Researcher: The target is a PGDYG domain-containing protein from Pseudoxanthomonas, possibly just one domain of it, and the binder is a 94-residue minibinder.

Target sequence: MRATKKPVSVAVEFATEDGTLQTLEGPVRYRAGDALATGVKGERWPIPRETFLASYSPEPGLVAGAPGSYVKQPVEVDAVRMDSAFSVEIEGGMLTGSAGDWLVTAADGSQWIVRDDVFRESYVMQDPLDD

Starting binder: GRRRRVLTAKDFNRAAKEISEAVRERFGGLDLEIIQRYDPGLDERKLVFYFESDREHEFSLSGSQIYSAIRDDDLESLIQRAFSKMDRYYRKLQ

A model of the two together, with the target as the first chain:
Amino acid sequence: MRATKKPVSVAVEFATEDGTLQTLEGPVRYRAGDALATGVKGERWPIPRETFLASYSPEPGLVAGAPGSYVKQPVEVDAVRMDSAFSVEIEGGMLTGSAGDWLVTAADGSQWIVRDDVFRESYVMQDPLDD
Amino acid sequence: GRRRRVLTAKDFNRAAKEISEAVRERFGGLDLEIIQRYDPGLDERKLVFYFESDREHEFSLSGSQIYSAIRDDDLESLIQRAFSKMDRYYRKLQ
């Protein structure tokens, strides 16, 4: 089944030097140029510069590289909700999921698992069955 | 060079496998489960560990932590920090 991950908007500033951000999971190192994101609940996390710029664009009126709001572009995936516990062999490993979880596959063949409640909030099914 | 490239889901999964193997080797005799979940608040995946006997208490490593460690070739330090958190909690359960 085809699905599109919803656009995600995030408030960002770009680091001027190397440093460390304290996150809920612990400290995370970042380098000058990295995106420093702030979530709606005040959570902070860094994203490597090249990885951020590959997925996000400045919102209208914002010059790229300036602090402000950026939008993650929607990405198309194949998604399958699994009716029972499952395992999927991936390059170098195994994914394990529970009944009701979604197995998501990107265009490059990479895969991950999304809980049903999160999937319903974060993805839109593109083409429902037409019969 | 190569470490300035865009990090992908494949890069994450490879690192997650290495981390998971290390954690399972150290803690696997305690009904440990290891999964990946999408965190919509951070718009990224995270690696989650929990014991079936104590499912309410989860340990996690965020995508941000994992990608930073991949970029800096510092996965071993991240693994050791996870060990320290789990050791503290596990020994408290003893």

How does it sit?

Modeller: All structures and binding effects here are computed rather than measured. The binder's second helix lies along target Glu25 to Arg31 and Trp45 to Pro48. Its first two strands and their connecting loop meet target Lys5, Trp112, Val114 and Val118. Its first helix reaches the target loop around Glu91, and its N-terminal loop rests by target Glu50 and Ala54.

Researcher: Each step mutates the running best, for now the starting binder. Is Arg71→Asn a gain-of-affinity mutation?

Modeller: No, predicted affinity falls sharply, so Arg71 stays. From the second helix, it forms a salt bridge with target Asp34 and packs against target Pro48 and Arg31, despite sharing the latter's charge. Asparagine is shorter and neutral, and probably cannot do that job. The mutant has no reliable pose, so its contacts are unknown.

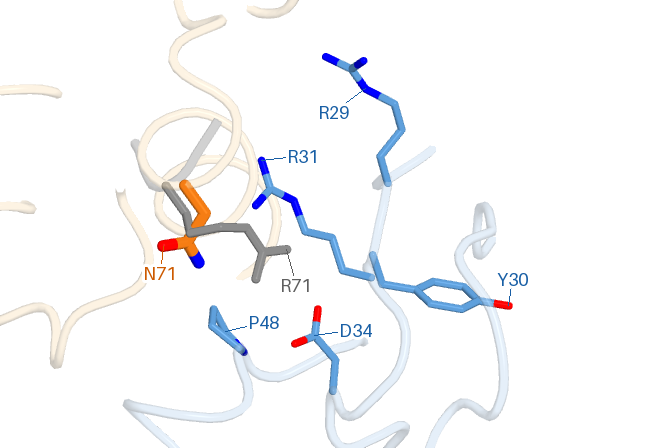
Binder Arg71→Asn near target Arg31, Asp34 and Pro48, with the old side chain gray, the new one orange and target residues blue. These views use one predicted model apiece and draw its polar contacts as dashes; a bond that most other predictions lack is treated as absent in the text.

Researcher: Tighter or looser binding after Gln36→Tyr with Ser64→Ile?

Modeller: Much looser in the prediction, and neither is kept. Gln36, in the first strand, lies against target Leu95. Ser64, in the second helix, touches target Trp45 and hydrogen-bonds to the backbone of target Pro46. Isoleucine lacks that hydroxyl and adds bulk, but the pair cannot be placed with confidence, and either mutation could be responsible.

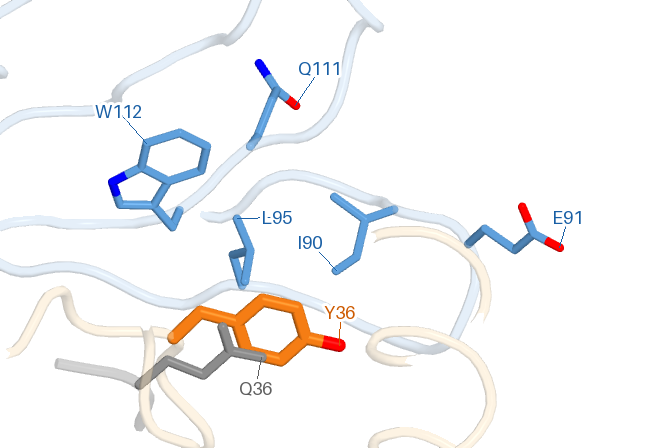
Binder Gln36→Tyr near target Leu95, Gln111 and Trp112.

Researcher: Any binding penalty from Lys17→Leu with Tyr38→His?

Modeller: Yes, a predicted penalty, so both are dropped. In the first helix, Leu17 keeps lysine's contact with target Gly92 but loses Gly93. In the first strand, Tyr38 hydrogen-bonds to target Lys5 and packs against it, Val114 and Val118, while histidine retains only the Lys5 packing. The smaller ring may cover too little hydrophobic surface, though its effect isn't isolated.

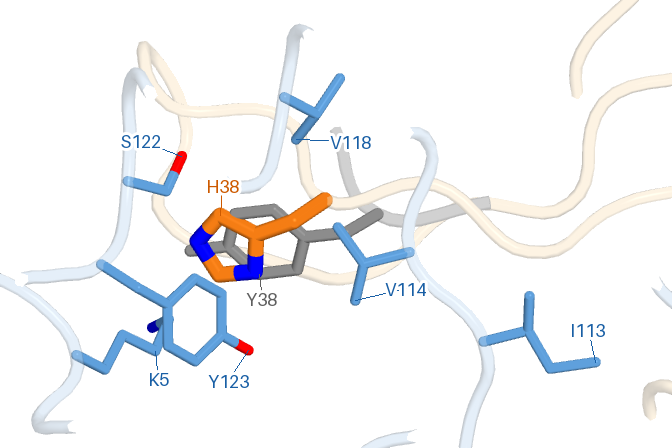
Binder Tyr38→His near target Lys5, Val114 and Val118.

Researcher: Verdict on Val6→Trp with Tyr67→Phe?

Modeller: Detrimental to predicted binding, and the running best stands. Val6, in the N-terminal loop, rests on target Glu50 and Ala54, and Tyr67, in the second helix, on target Pro48. Tryptophan adds considerable bulk, while phenylalanine removes a hydroxyl. The resulting pose is too uncertain to show which matters.

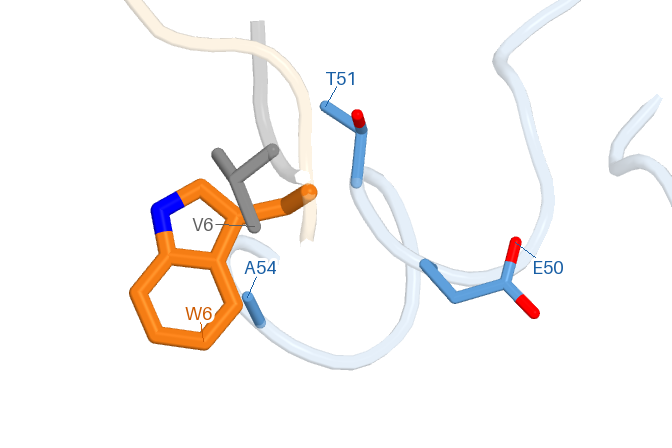
Binder Val6→Trp near target Glu50, Thr51 and Ala54.

Researcher: Does Leu42→Pro with Asp43→Glu bring a gain in affinity?

Modeller: No, predicted affinity is about unchanged, and the pair isn't adopted. Pro42, in the loop between strands, touches target Trp45 as leucine does. At the start of the second strand, binder Glu43 gives up aspartate's salt bridges to target Lys5 and Lys72 and only grazes target Trp45. Binder Glu44 now pairs with Lys5, which may compensate.

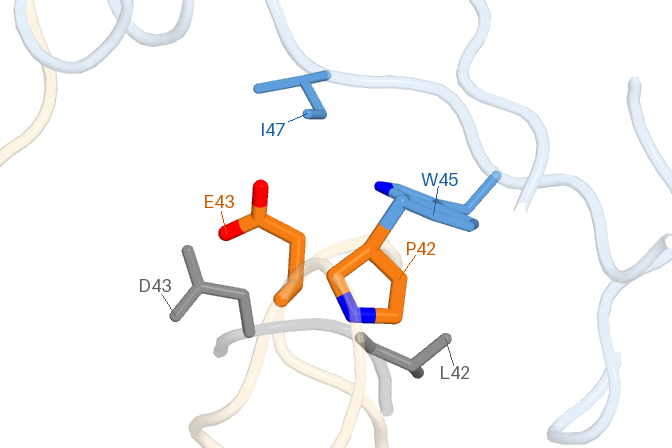
Binder Leu42→Pro and Asp43→Glu near target Trp45 and Ile47, with the old binder laid onto the new pose.

Researcher: Does Arg81→Tyr make binding tighter or looser?

Modeller: Tighter, as modelled, and this becomes the running best. Arg81, in the third helix, hydrogen-bonds to the backbone of target Pro27. Tyrosine instead packs against that proline and bonds to the backbone of target Glu25, while binder Lys85 loses its own bond there. Aromatic rings stack well on proline, which plausibly explains the gain.

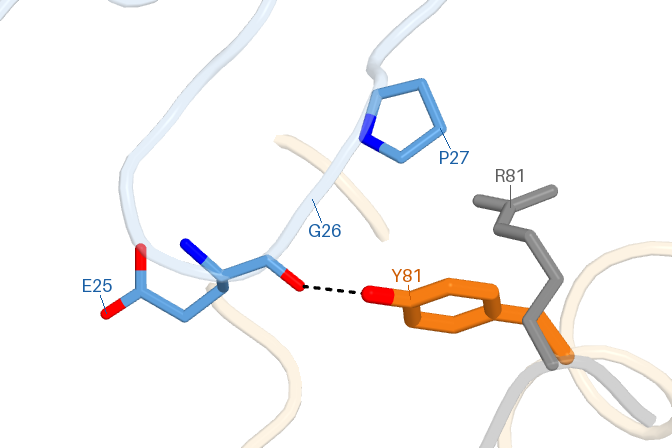
Binder Arg81→Tyr near target Glu25, Gly26 and Pro27.

Researcher: Is there a binding penalty for Tyr38→Val with Gly41→His?

Modeller: Yes, the prediction shows one, so neither carries forward. Val38 touches only target Val114, losing tyrosine's contacts with target Lys5 and Val118 and a backbone-to-backbone hydrogen bond with target Ile113. In the loop, Gly41 brushes target Glu43 and Trp45, whereas histidine finds no lasting partner. Valine seems too short, but losing glycine's flexibility could also contribute.

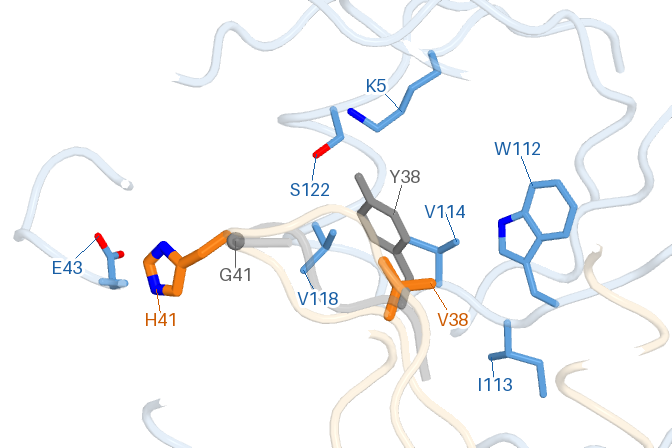
Binder Tyr38→Val and Gly41→His near target Lys5, Glu43, Val114 and Val118.

Researcher: What is the verdict on Arg45→Leu with Asp74→Glu?

Modeller: Detrimental in the prediction, and both are discarded. Leu45, in the second strand, still packs against target Trp112. Glu74, in the loop after the second helix, keeps the salt bridge to target Arg29. Binder Lys10 even gains a hydrogen bond to the backbone of target Asp108, so the contacts don't explain the decline.

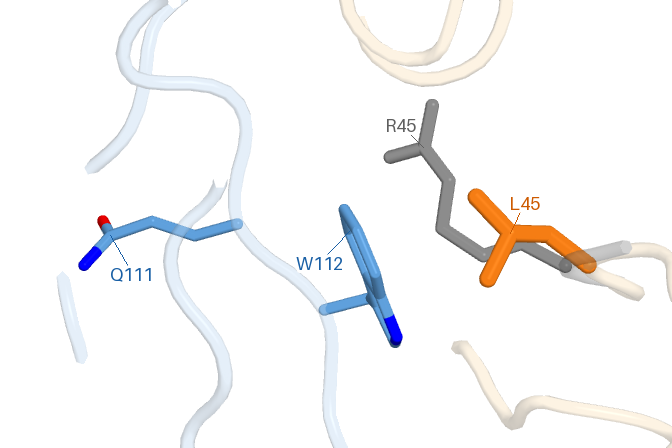
Binder Arg45→Leu near target Gln111 and Trp112.

Researcher: Is affinity gained with Lys17→Gln and Gln65→Arg?

Modeller: No, predicted affinity drops steeply, and the running best holds. Gln17 touches target Gly92 and Gly93 but loses the backbone bond to Gly92. In the second helix, Arg65 trades glutamine's bond to the backbone of target Glu25 for a salt bridge with that residue and a bond to the backbone of target Pro27. Binder Ser62 gains bonds to Glu25, but binder Tyr81 no longer packs on Pro27, and binder Asp43 loses its backbone bond to target Lys72. The longer arginine may disturb its neighbours, though Gln17 could share the cost.

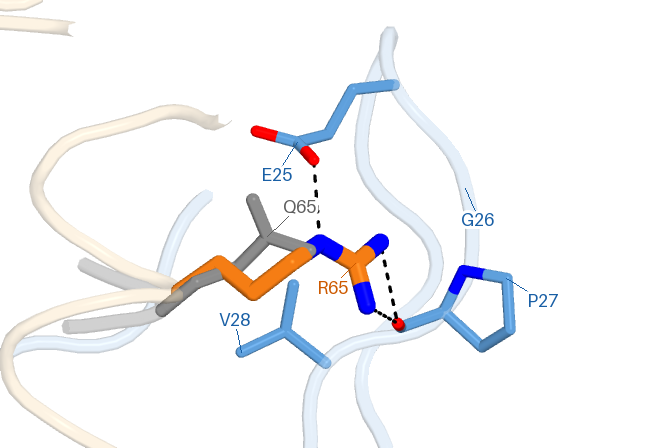
Binder Gln65→Arg near target Glu25, Pro27 and Val28.

Researcher: Tighter or looser with Arg4→Trp and Ser60→Leu?

Modeller: Looser by prediction, so neither stays. Trp4, in the N-terminal loop, touches target Glu50 as arginine does, and position 60, in the third strand, hardly reaches target Glu25 either way. Binder Lys46 gains a salt bridge to Glu25, while binder Tyr38 loses its bond to target Lys5 and binder Val6 leaves Glu50. These mixed shifts offer no clear cause.

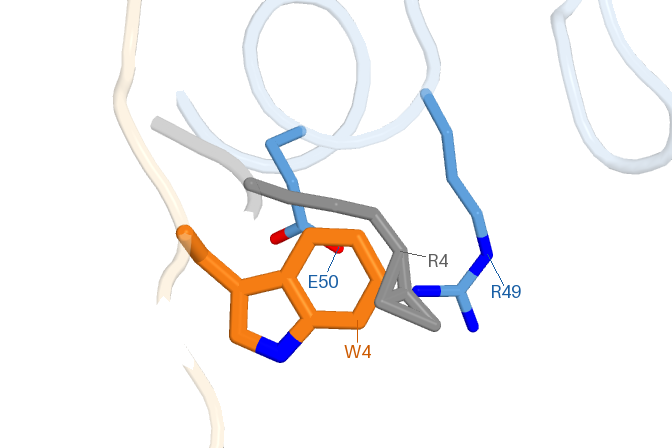
Binder Arg4→Trp near target Arg49 and Glu50.

Researcher: Any penalty from Tyr38→Ile alone?

Modeller: Yes, predicted binding weakens, and Tyr38 remains. Isoleucine packs against target Trp112 but gives up target Lys5, Val114 and Val118, along with the backbone bond to target Ile113. Binder Leu42 gains contact with target Glu43, and binder Lys46 pairs with target Glu25, without making up the loss. Taken with histidine and valine, this suggests the site needs tyrosine's reach and broad ring.

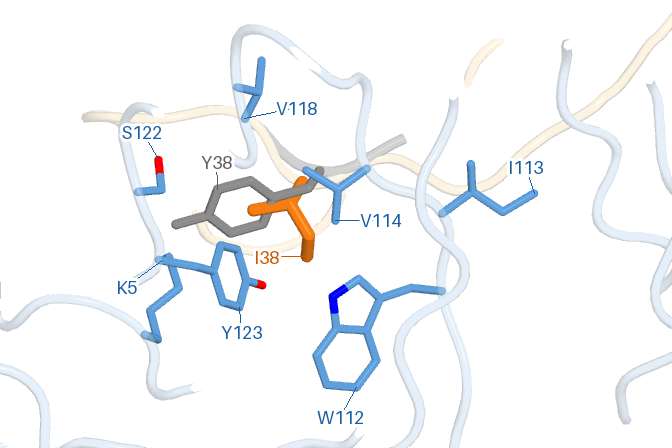
Binder Tyr38→Ile near target Lys5, Trp112, Val114 and Val118.

Researcher: Your verdict on Leu42→Lys with Tyr67→Phe?

Modeller: Neutral for predicted binding, so the running best is unchanged. Lys42 keeps the contact with target Trp45 and adds a salt bridge to target Glu25, while Phe67 only skims target Pro48. A gain and a loss may cancel. Since Phe67 is tolerated here, Trp6 looks the likelier cause of the earlier decline.

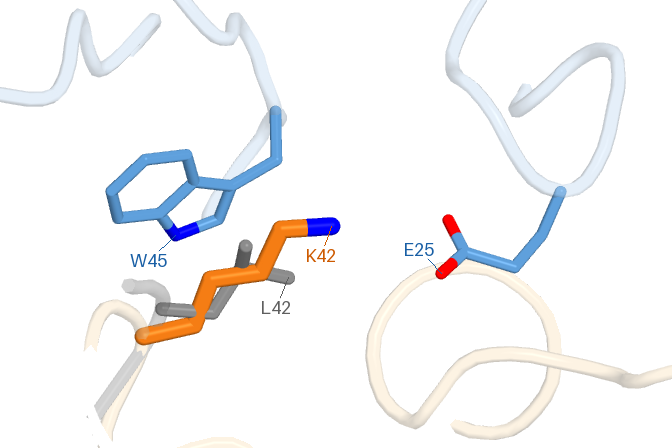
Binder Leu42→Lys near target Glu25 and Trp45.

Researcher: Is Arg71→Lys a gain-of-affinity mutation?

Modeller: No, it greatly reduces predicted affinity and is set aside. As with asparagine, no dependable pose emerges. Lysine keeps the positive charge, so charge alone appears insufficient. Arginine's longer reach and flat guanidinium group may be needed to pair with target Asp34 while lying against target Arg31 and Pro48.

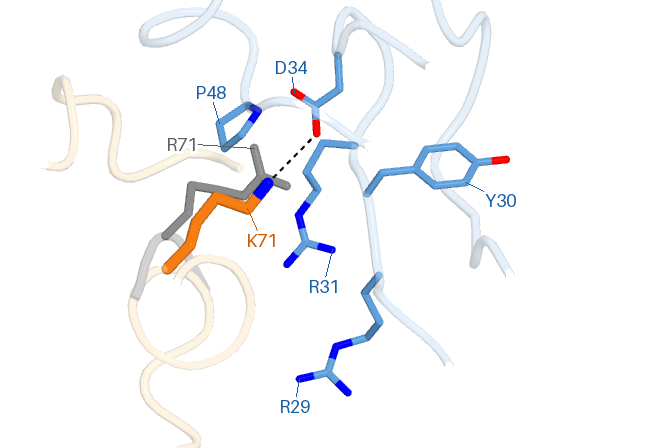
Binder Arg71→Lys near target Arg31, Asp34 and Pro48.

Researcher: Is binding tighter or looser after Val6→Ala with Leu42→Arg?

Modeller: Tighter in the prediction, and both enter the running best. Ala6 withdraws to light contact with target Glu50, Thr51 and Ala54. Arg42 lies against target Trp45 and forms a salt bridge with target Glu25, and binder Asp43 now packs against target Lys5. Lysine made the same bridge without a net gain, so the bridge alone is an incomplete explanation. Arginine may suit the tryptophan ring better, or the smaller Ala6 may help.

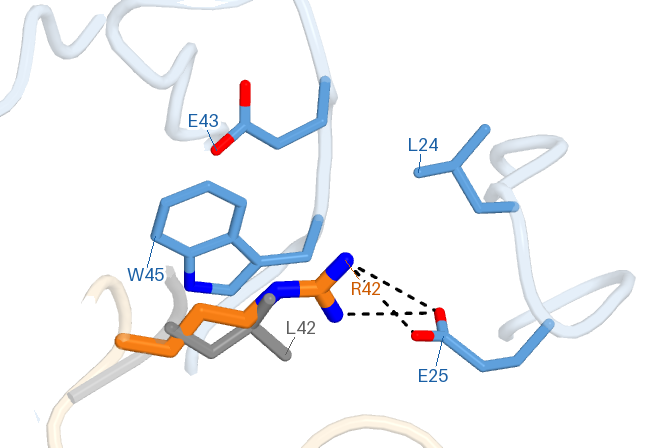
Binder Leu42→Arg near target Glu25, Glu43 and Trp45.

Researcher: Any binding penalty from Asn13→Ser with Lys17→Pro?

Modeller: None; it's a predicted bonus, and both join the running best. In the first helix, Ser13 just brushes target Glu91, where asparagine grazed several residues. Pro17 keeps target Gly92 but loses Glu91. Elsewhere, binder Pro40 gains a backbone hydrogen bond to target Lys5, and binder Gln36 leaves target Leu95. The binder may settle differently, but the local contacts don't explain the gain.

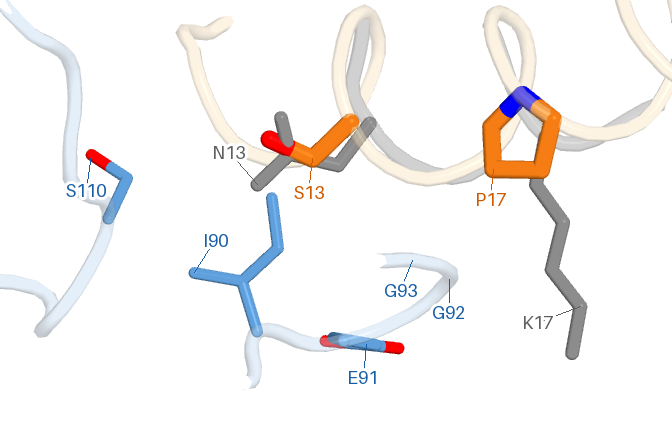
Binder Asn13→Ser and Lys17→Pro near target Glu91, Gly92 and Ser110.

Researcher: Verdict on Arg4→His with Ser13→Tyr?

Modeller: Detrimental, as computed, so neither is retained. Position 4 scarcely meets target Glu50 before or after. Tyr13 reaches target Ser110 and hydrogen-bonds to the backbone of target Gln111, but binder Arg45 loses its bond to that backbone, and binder Lys46 its salt bridge to target Glu25. Tyrosine may simply displace an existing partner, though His4 could contribute.

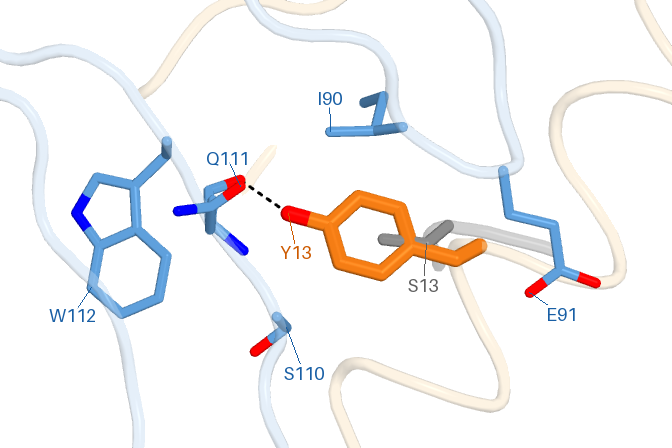
Binder Ser13→Tyr near target Glu91, Ser110 and Gln111.

Researcher: Does Gly41→Asn with Tyr81→Phe gain any affinity?

Modeller: No, predicted affinity is much the same, and the pair isn't taken up. Asn41, like glycine, only grazes target Val8. Phe81 still packs against target Pro27 but cannot bond to the backbone of target Glu25. The same Arg45 and Lys46 interactions disappear, so they seem dispensable here. The ring at 81 probably matters more than its hydroxyl.

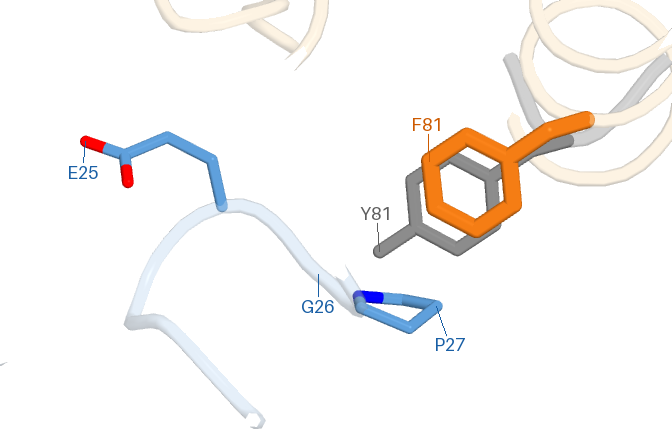
Binder Tyr81→Phe near target Glu25, Gly26 and Pro27.

Researcher: Tighter or looser after Pro40→Tyr with Gly41→Asp?

Modeller: Far looser in the prediction, and both are dropped. Tyr40 spreads over target Lys5, Val114, Val118 and Ser122, but proline's backbone bond to Lys5 is gone, and binder Tyr38 loses its packing and hydrogen bond with target Tyr123. Asp41 sits near the like charge of target Glu43, as binder Asp39 now does with target Glu25. Crowding and repulsion are both plausible.

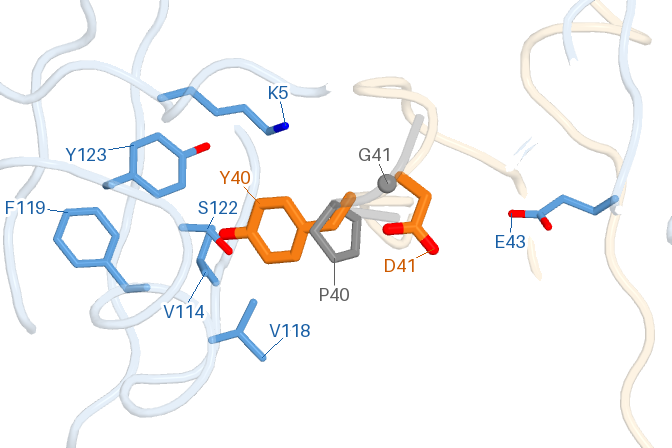
Binder Pro40→Tyr and Gly41→Asp near target Lys5, Glu43, Val118 and Tyr123.

Researcher: Which design is best overall?

Modeller: The one carrying Val6→Ala, Asn13→Ser, Lys17→Pro, Leu42→Arg and Arg81→Tyr. Its modelled interface is confident, and its predicted binding is far better than the starting binder's.

Final binder: GRRRRALTAKDFSRAAPEISEAVRERFGGLDLEIIQRYDPGRDERKLVFYFESDREHEFSLSGSQIYSAIRDDDLESLIQYAFSKMDRYYRKLQ

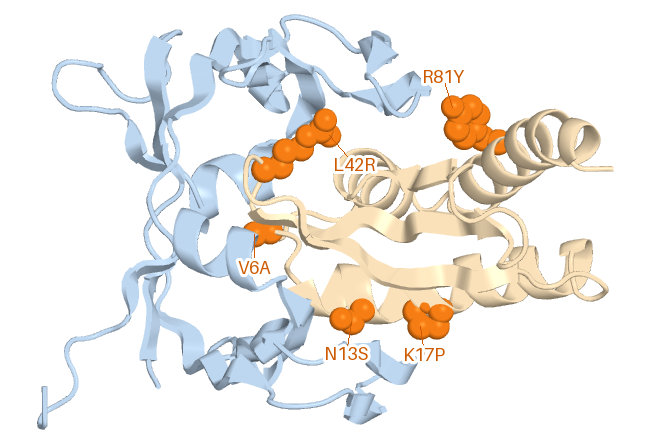
The whole final complex, with the target pale blue, the binder pale orange and side chains that differ from the start as orange spheres.

Researcher: What does this target want from a binder?

Modeller: Single mutations give the clearest guidance. The predictions favor arginine at binder position 71, beside target Asp34, Arg31 and Pro48. They favor tyrosine at 38, across target Lys5, Val114, Val118 and Tyr123, and an aromatic ring at 81, on target Pro27.

Paired mutations give softer evidence for arginine at 42, between target Glu25 and Trp45, small residues at 6 and 13, and proline at 17. They also support keeping binder Pro40, Ser64 and Gln65, which hydrogen-bond with target Lys5, Pro46 and Glu25 respectively.

The predictions argue against lysine or asparagine at 71 and smaller side chains at 38. More tentatively, they disfavor added bulk at 6, 13, 40, 64 and 65, and negative charge at 41 near target Glu43, since a new contact or salt bridge can cost the binder interactions it already has.